# Tuning a minibinder against a Maf protein

The target is a Maf protein from Onchocercidae, or possibly one domain of it. The binding site combines a strand, a helix beside it and a largely hydrophobic stretch near the C-terminus.

Target sequence: MGIEPTVRVSNYDENLSKDLAVDEFVRETARMKAVTIAKLMVALFDIKDYDVIIGCDTVILFNNNIIGKPVNVEDARATLHRLSGNVHEVYTGVTIIDSNQQCEQFVERTTVKFCQIPAKVIEEYVASGEPFDRAGSYSIQGCGGMFVEKIDGCYYNVAGLPINRLMKALWKRIGLK

The starting minibinder, 74 residues long: MKSIKEQGKEILKAYKSGDRVKTLFNAILLMMDNPDIAFVSVDEDGTVKAAPPDSGGPSLKDEKVFIIKIKFLR

Co-folded model of the target and the binder:
Amino acid sequence: MGIEPTVRVSNYDENLSKDLAVDEFVRETARMKAVTIAKLMVALFDIKDYDVIIGCDTVILFNNNIIGKPVNVEDARATLHRLSGNVHEVYTGVTIIDSNQQCEQFVERTTVKFCQIPAKVIEEYVASGEPFDRAGSYSIQGCGGMFVEKIDGCYYNVAGLPINRLMKALWKRIGLK
Amino acid sequence: MKSIKEQGKEILKAYKSGDRVKTLFNAILLMMDNPDIAFVSVDEDGTVKAAPPDSGGPSLKDEKVFIIKIKFLR
Repeated sequence: MGIEPTVRVSNYDENLSKDLAVDEFVRETARMKAVTIAKLMVALFDIKDYDVIIGCDTVILFNNNIIGKPVNVEDARATLHRLSGNVHEVYTGVTIIDSNQQCEQFVERTTVKFCQIPAKVIEEYVASGEPFDRAGSYSIQGCGGMFVEKIDGCYYNVAGLPINRLMKALWKRIGLK
Repeated sequence: MKSIKEQGKEILKAYKSGDRVKTLFNAILLMMDNPDIAFVSVDEDGTVKAAPPDSGGPSLKDEKVFIIKIKFLR
């Protein structure tokens, strides 16, 4: 588990300190999920049969709440209405375990701004079925990309796997050209 | 957008040529392009397998899981 920060600042910064603590909690959550997934894969498969096993998991933070996959149509609709016109954050934890059982892990954060989404567009998007296997009820690689006004960070992180940072970690490990 | 079959052929082509970077990158792209695929594996004979979470890999209650298992030829 992480260590809580002990640094105190001004009254206004106390609210920023709470936001920082939430950020650290969400990062640790993503990290632990990715570690758990990778360890499960090692337990289910003989790691010596593979040069690398990669586990990852993505969470979304909005208004200090972690947002997962929608449980039904109403949840997907409500989630998209909440994110509409607002900023949310995408955290992906990644764990790499090699054949020597060495473990490398990182957490990638990306900020996403949604435009204001007309209610009819939300209804049609939910009816398409696209939201139901994605945290936050949207896929940036699908039609849900039309909601994204801008991002600060890695596009592929929003899509569910931070390819650049992952490949940088892998370049050294697999003896690449 | 390429089909899963076409992406699998690209993985296999890179694998047989010994291009480990491209093999991994193409496996990652297959998973990113296909949200129903939870893992990709390449067997020692070069057979490429891509599977959803409940048909050939671990079934987890939690969020999205990406798993890549590759054994490179030497």

The binder's second helix lies against target residues L161, I163, L166 and I174. Its third strand and tail run past the target's C56, M41 and D51. Each trial modifies the parent, the best design so far. All structures and outcomes here are model predictions, with no experiments behind them.

## Trial 1: I67->R

I67->R underperforms in silico. In the parent, this strand residue packs against the target's M41, while the arginine variant has no reliable binding pose. A charged group is probably a poor partner for that nonpolar methionine.

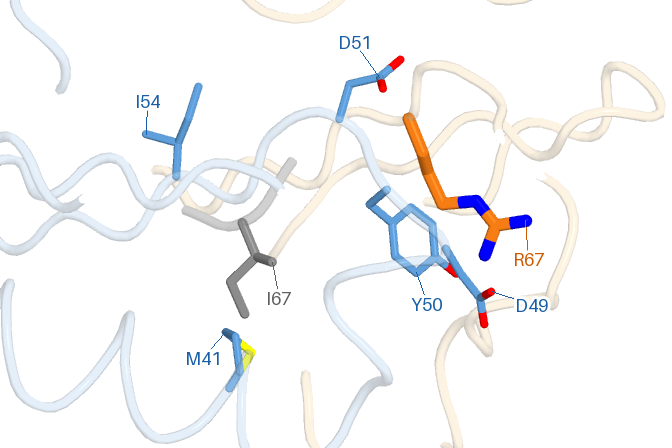
I67->R overlaid on the parent's pose near target M41 and I54, with the old side chain gray, the new one orange and target residues blue. These views use one predicted model apiece and draw its polar contacts as dashes; a bond that most other predictions lack is treated as absent in the text.

## Trial 2: K64->V

K64->V comes out behind in the prediction. The strand lysine makes a backbone hydrogen bond to target D57 but sits near the like-charged R134. Valine removes that potential repulsion, yet the model can no longer place the binder confidently. The contacts don't explain why.

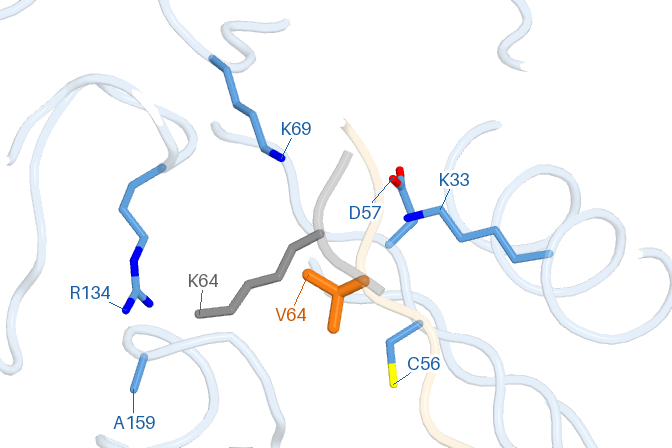
K64->V near target C56, D57 and R134.

## Trial 3: F72->M

F72->M is a poorer predicted binder. In the tail, F72 rests on the target's D51 and I174 and makes a backbone hydrogen bond to D51. With methionine the pose becomes uncertain, perhaps because a slender, flexible chain settles less readily there.

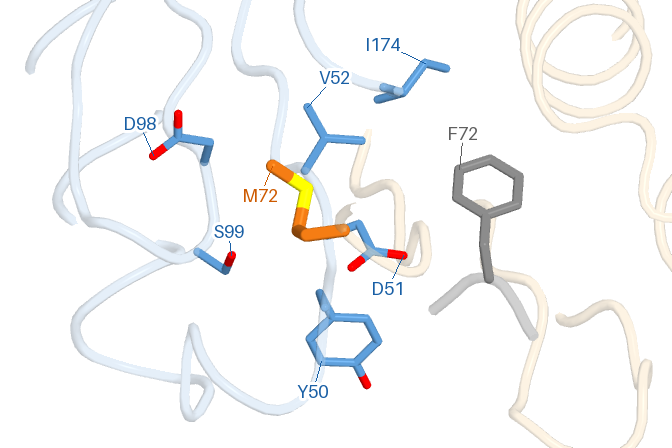
F72->M overlaid on the parent's pose near target D51 and I174.

## Trial 4: F66->V + I67->Q

Predicted affinity is lower with F66->V + I67->Q. These strand neighbors normally meet nonpolar target residues: C56 and L161 for F66, M41 for I67. One shrinks, the other turns polar, and no dependable pose remains. Either substitution could be responsible.

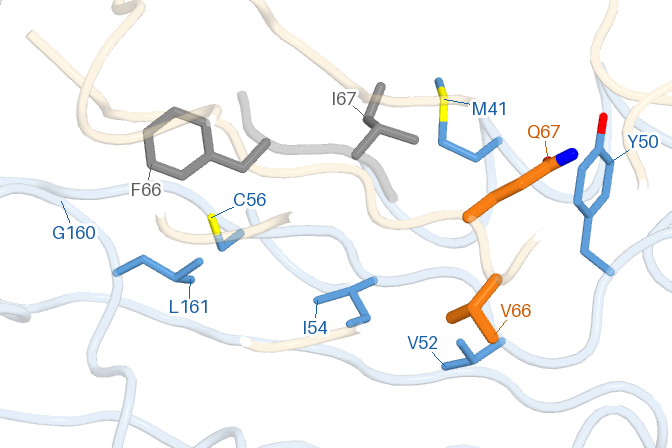
F66->V + I67->Q overlaid on the parent's pose near target M41, C56 and L161.

## Trial 5: R20->L + K64->Y

R20->L + K64->Y is predicted to bind more weakly. R20, on the second helix, only grazes target I174, while K64 lies by target D57 and R134. The pair removes two positive charges and leaves the docking unresolved. This trial cannot separate their effects.

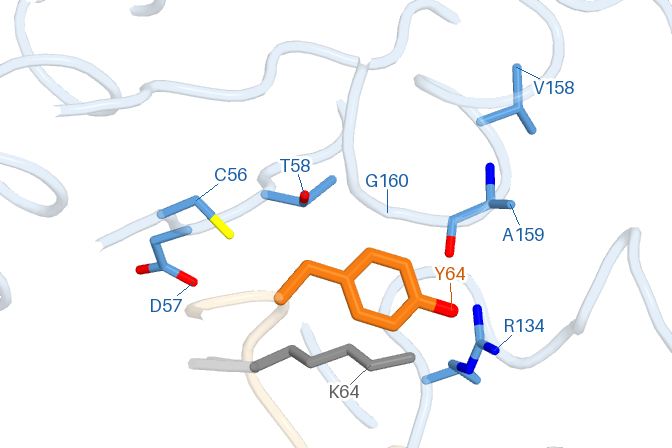
K64->Y overlaid on the parent's pose near target D57 and R134.

## Trial 6: M32->K

With M32->K, the design underperforms in silico. The helix methionine nestles against the target's A159, L161 and I163, with a backbone hydrogen bond to Q141. Lysine gives no trustworthy pose. Its length is similar, so the likely problem is bringing a charge into this hydrophobic patch.

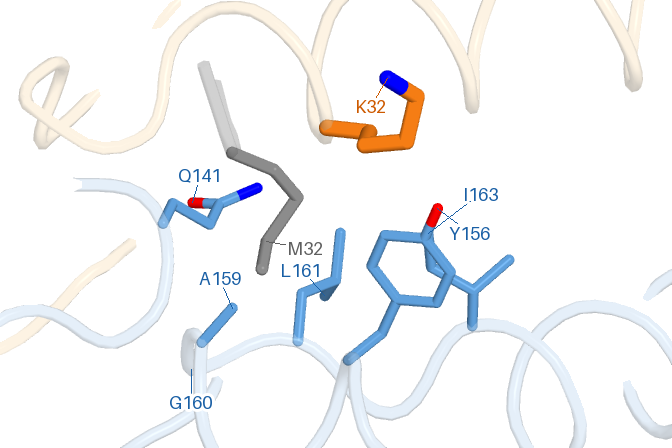
M32->K among target Q141, A159, L161 and I163.

## Trial 7: L24->I + F72->L

L24->I + F72->L comes out about level in the prediction, and the parent stays. On the helix, isoleucine keeps leucine's contact with target I174. L72 loses the ring's packing on I174 and only brushes target D51, while binder F39 gains a contact with target F45. An aromatic ring at 72 thus seems dispensable in this combination, though gains and losses may be canceling.

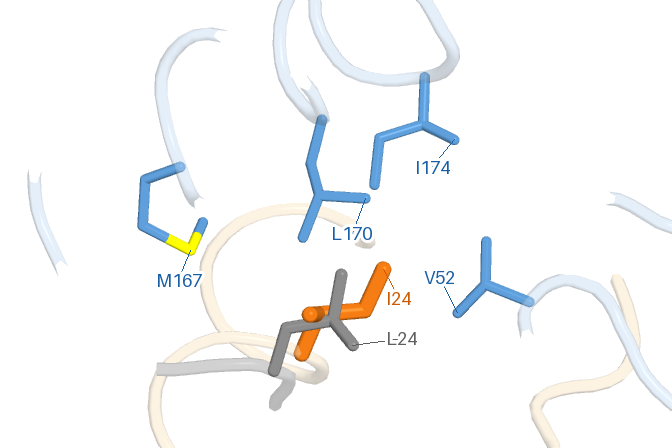
L24->I near target M167, L170 and I174.

## Trial 8: K64->F

K64->F is a poorer predicted binder. The parent's backbone hydrogen bond to target D57 gives way to an uncertain pose, as it did with valine and with the pair containing tyrosine. Since both small and large replacements fall behind, this spot between charged target residues may prefer a flexible, polar side chain.

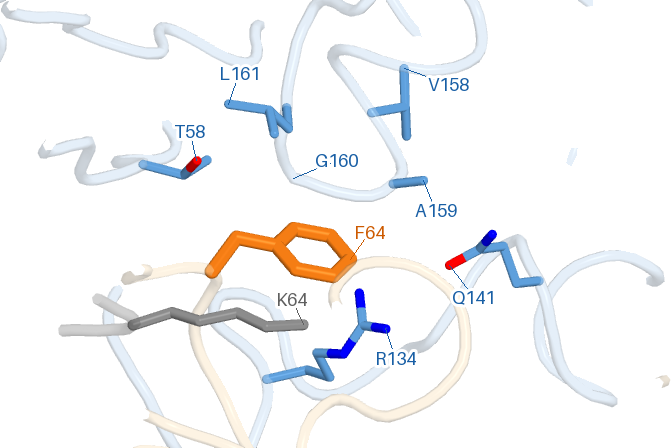
K64->F overlaid on the parent's pose near target R134, Q141 and A159.

## Trial 9: I68->K

I68->K lowers predicted affinity. The isoleucine only lightly touches the target's V52, I53 and I54, yet the lysine variant cannot be docked with confidence. Isoleucine's branched side chain favors strand geometry, so it may matter more for holding the binder's shape than for direct contact.

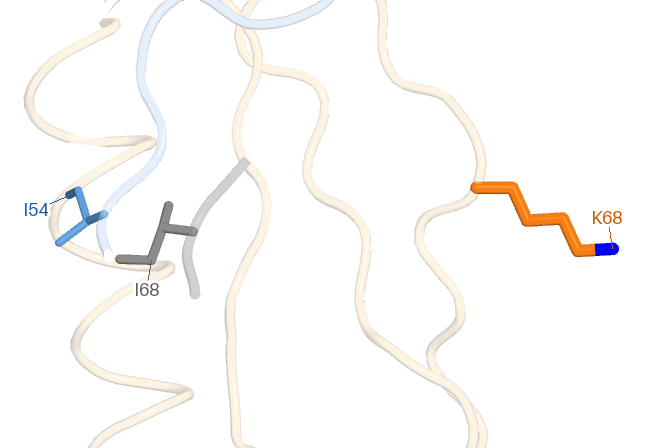
I68->K overlaid on the parent's pose beside target I54.

## Trial 10: R20->L

R20->L alone comes out behind in the prediction. Leucine might seem a natural partner for target I174, which the arginine just skims, but no convincing pose emerges. That faint contact doesn't account for the result. R20->L could explain trial 5's decline without any contribution from K64->Y.

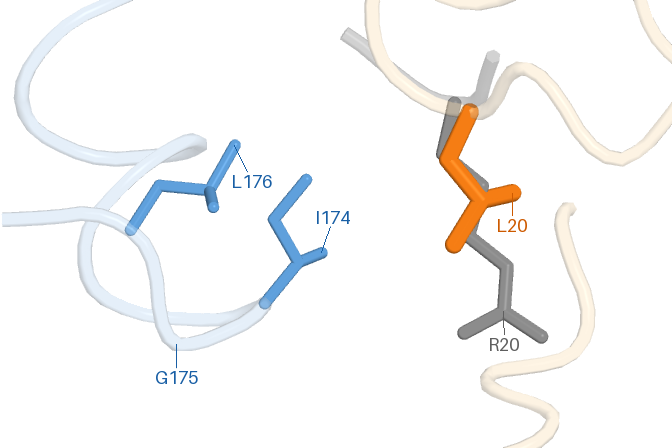
R20->L near target I174, G175 and L176.

## Trial 11: F66->Q

The F66->Q variant is predicted to bind more weakly. Glutamine replaces the ring that lies against target C56 and L161 with a polar amide, and the binder's placement becomes doubtful. Together with the valine-containing pair in trial 4, this suggests that position 66 needs a broad hydrophobic surface.

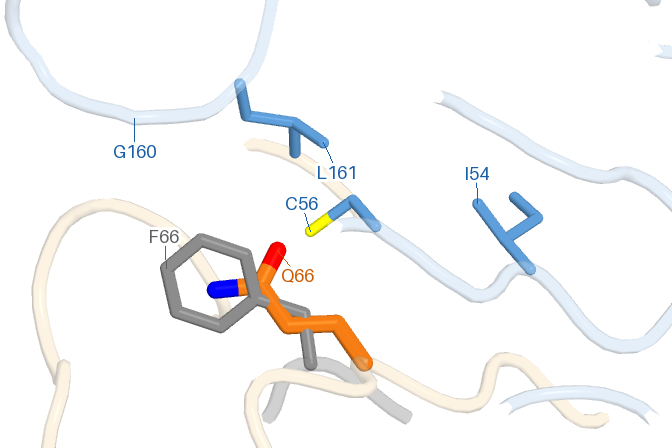
F66->Q near target I54, C56 and L161.

## Trial 12: P58->I

P58->I outperforms the parent in silico by a wide margin and becomes the new parent. The loop proline hardly reaches the target's L40 and L44, whereas isoleucine packs against L44. Replacing proline also frees the backbone, which may let the binder settle differently.

The changes do extend beyond the loop. Binder L24 now meets target M167, and binder F66 and I67 reach target I54 and I53, respectively. In the tail, K71 loses its packing on target D49, and F72 its packing on D51. The gain plausibly reflects a better hydrophobic fit across the interface.

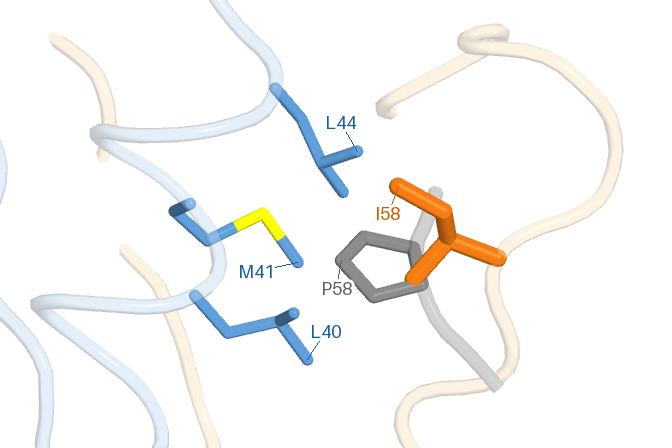
P58->I beside target L40, M41 and L44.

## Trial 13: F72->Q

Predicted affinity is far lower with F72->Q. In the new parent, F72 leans on target I174, a poor match for a polar amide, and the variant has no reliable pose. Hydrophobicity alone cannot be the rule, however: on the earlier parent, methionine fell behind while leucine held level alongside L24->I. Shape probably matters too.

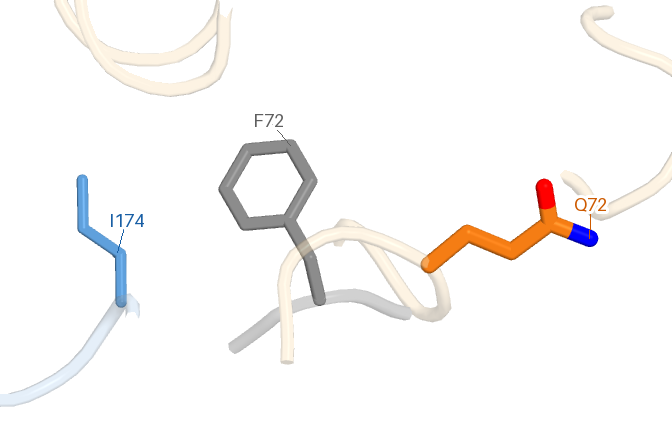
F72->Q overlaid on the parent's pose beside target I174.

## Trial 14: L73->F

L73->F underperforms in silico. This tail leucine packs against the target's D51 and V52. Phenylalanine keeps those contacts and adds I174, while binder K64 gains packing on target C56. The contacts offer no explanation for the decline, a reminder that touching more of the target need not improve a design.

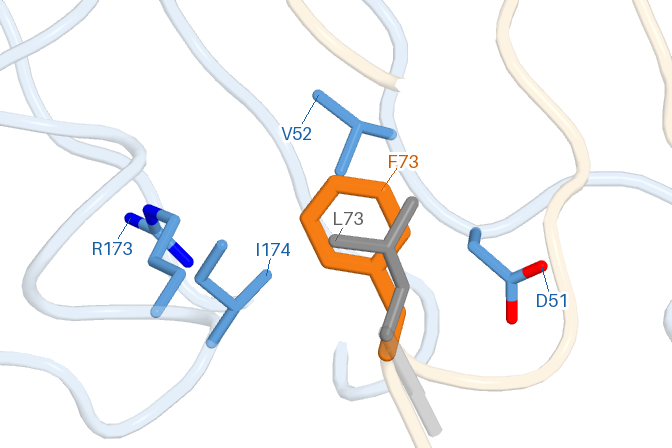
L73->F near target D51, V52 and I174.

## Trial 15: F25->M

F25->M is a much poorer predicted binder. The phenylalanine projects from the second helix onto target I163, and with methionine the model finds no convincing arrangement. Both side chains are hydrophobic, so the ring's rigid, flat face is probably what counts.

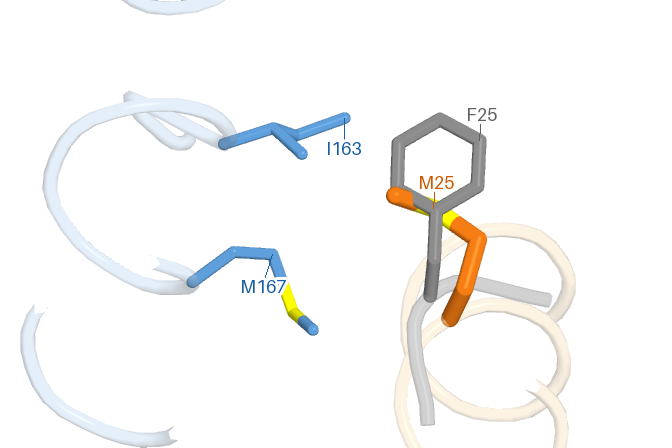
F25->M near target I163 and M167.

## Trial 16: M32->F + F66->Y

M32->F + F66->Y comes out ahead in the prediction, and both substitutions are kept. On the helix, F32 retains methionine's packing with target Y156, A159 and L161, and trades I163 for Q141. On the strand, Y66 preserves the backbone hydrogen bond with target I54 and the packing on I54, C56 and L161.

A ring at 32 may fill its patch more firmly, while tyrosine keeps the aromatic face that valine and glutamine lacked at 66. Neither substitution is tried alone, so the credit belongs to the pair.

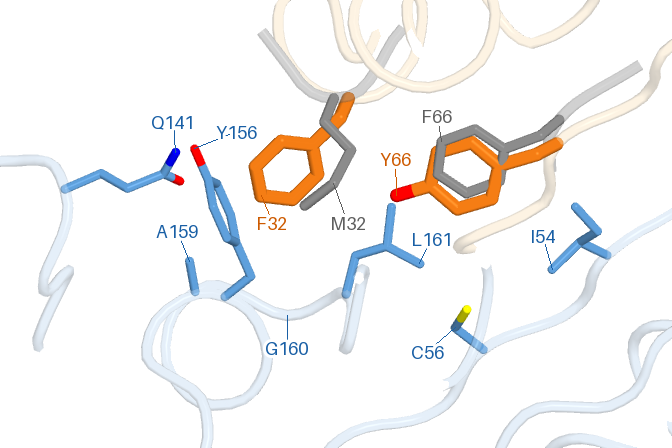
M32->F + F66->Y near target I54, C56, Q141, Y156, A159 and L161.

## The resulting design

The best design overall carries M32->F + P58->I + F66->Y. It is a far better predicted binder than the starting design, and its interface is modeled with confidence.

Final sequence: MKSIKEQGKEILKAYKSGDRVKTLFNAILLMFDNPDIAFVSVDEDGTVKAAPPDSGGISLKDEKVYIIKIKFLR

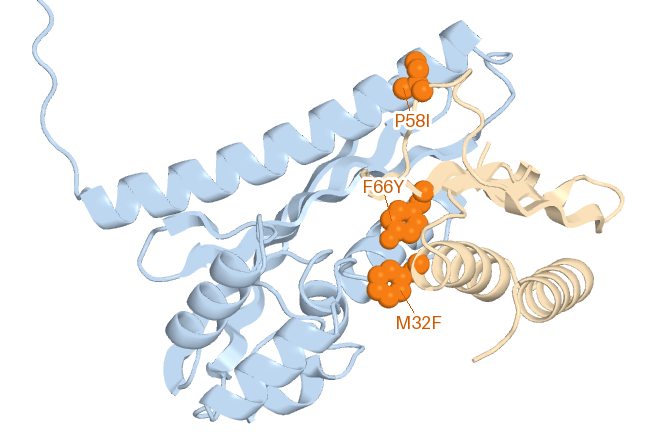
The whole final complex, with the target pale blue, the binder pale orange and the side chains that differ from the start as orange spheres.

## What this target wants

The predictions favor a hydrophobic helix face beside a strand that pairs with the target's own. On the binder's helix, V21, L24, F25, I28 and F32 cover a target surface that includes L161, I163, L166, M167, L170 and W171. Position 25 favors phenylalanine over methionine. Position 32 accommodates methionine or phenylalanine, but lysine is best avoided.

On the strand, binder K64, Y66 and I68 pair backbone to backbone with the target between D51 and C56. The models favor an aromatic residue at 66 and isoleucine at 67 and 68. Charged replacements at 67 and 68 and glutamine at 66 all lower predicted affinity.

In the loop, isoleucine at 58 gives the largest predicted gain. It is not among the final model's main contacts, so its benefit may be partly indirect. In the tail, the predictions favor phenylalanine at 72 against target I174, with leucine a possible alternative, and leucine over phenylalanine at 73. Binder R74 forms a salt bridge with target D51, though it is never varied.

Finally, the predictions favor keeping the binder's R20, which ends up hydrogen bonded to the backbone of target I174, and its K64. Every variant that trades either for a hydrophobic or aromatic side chain comes out behind in silico.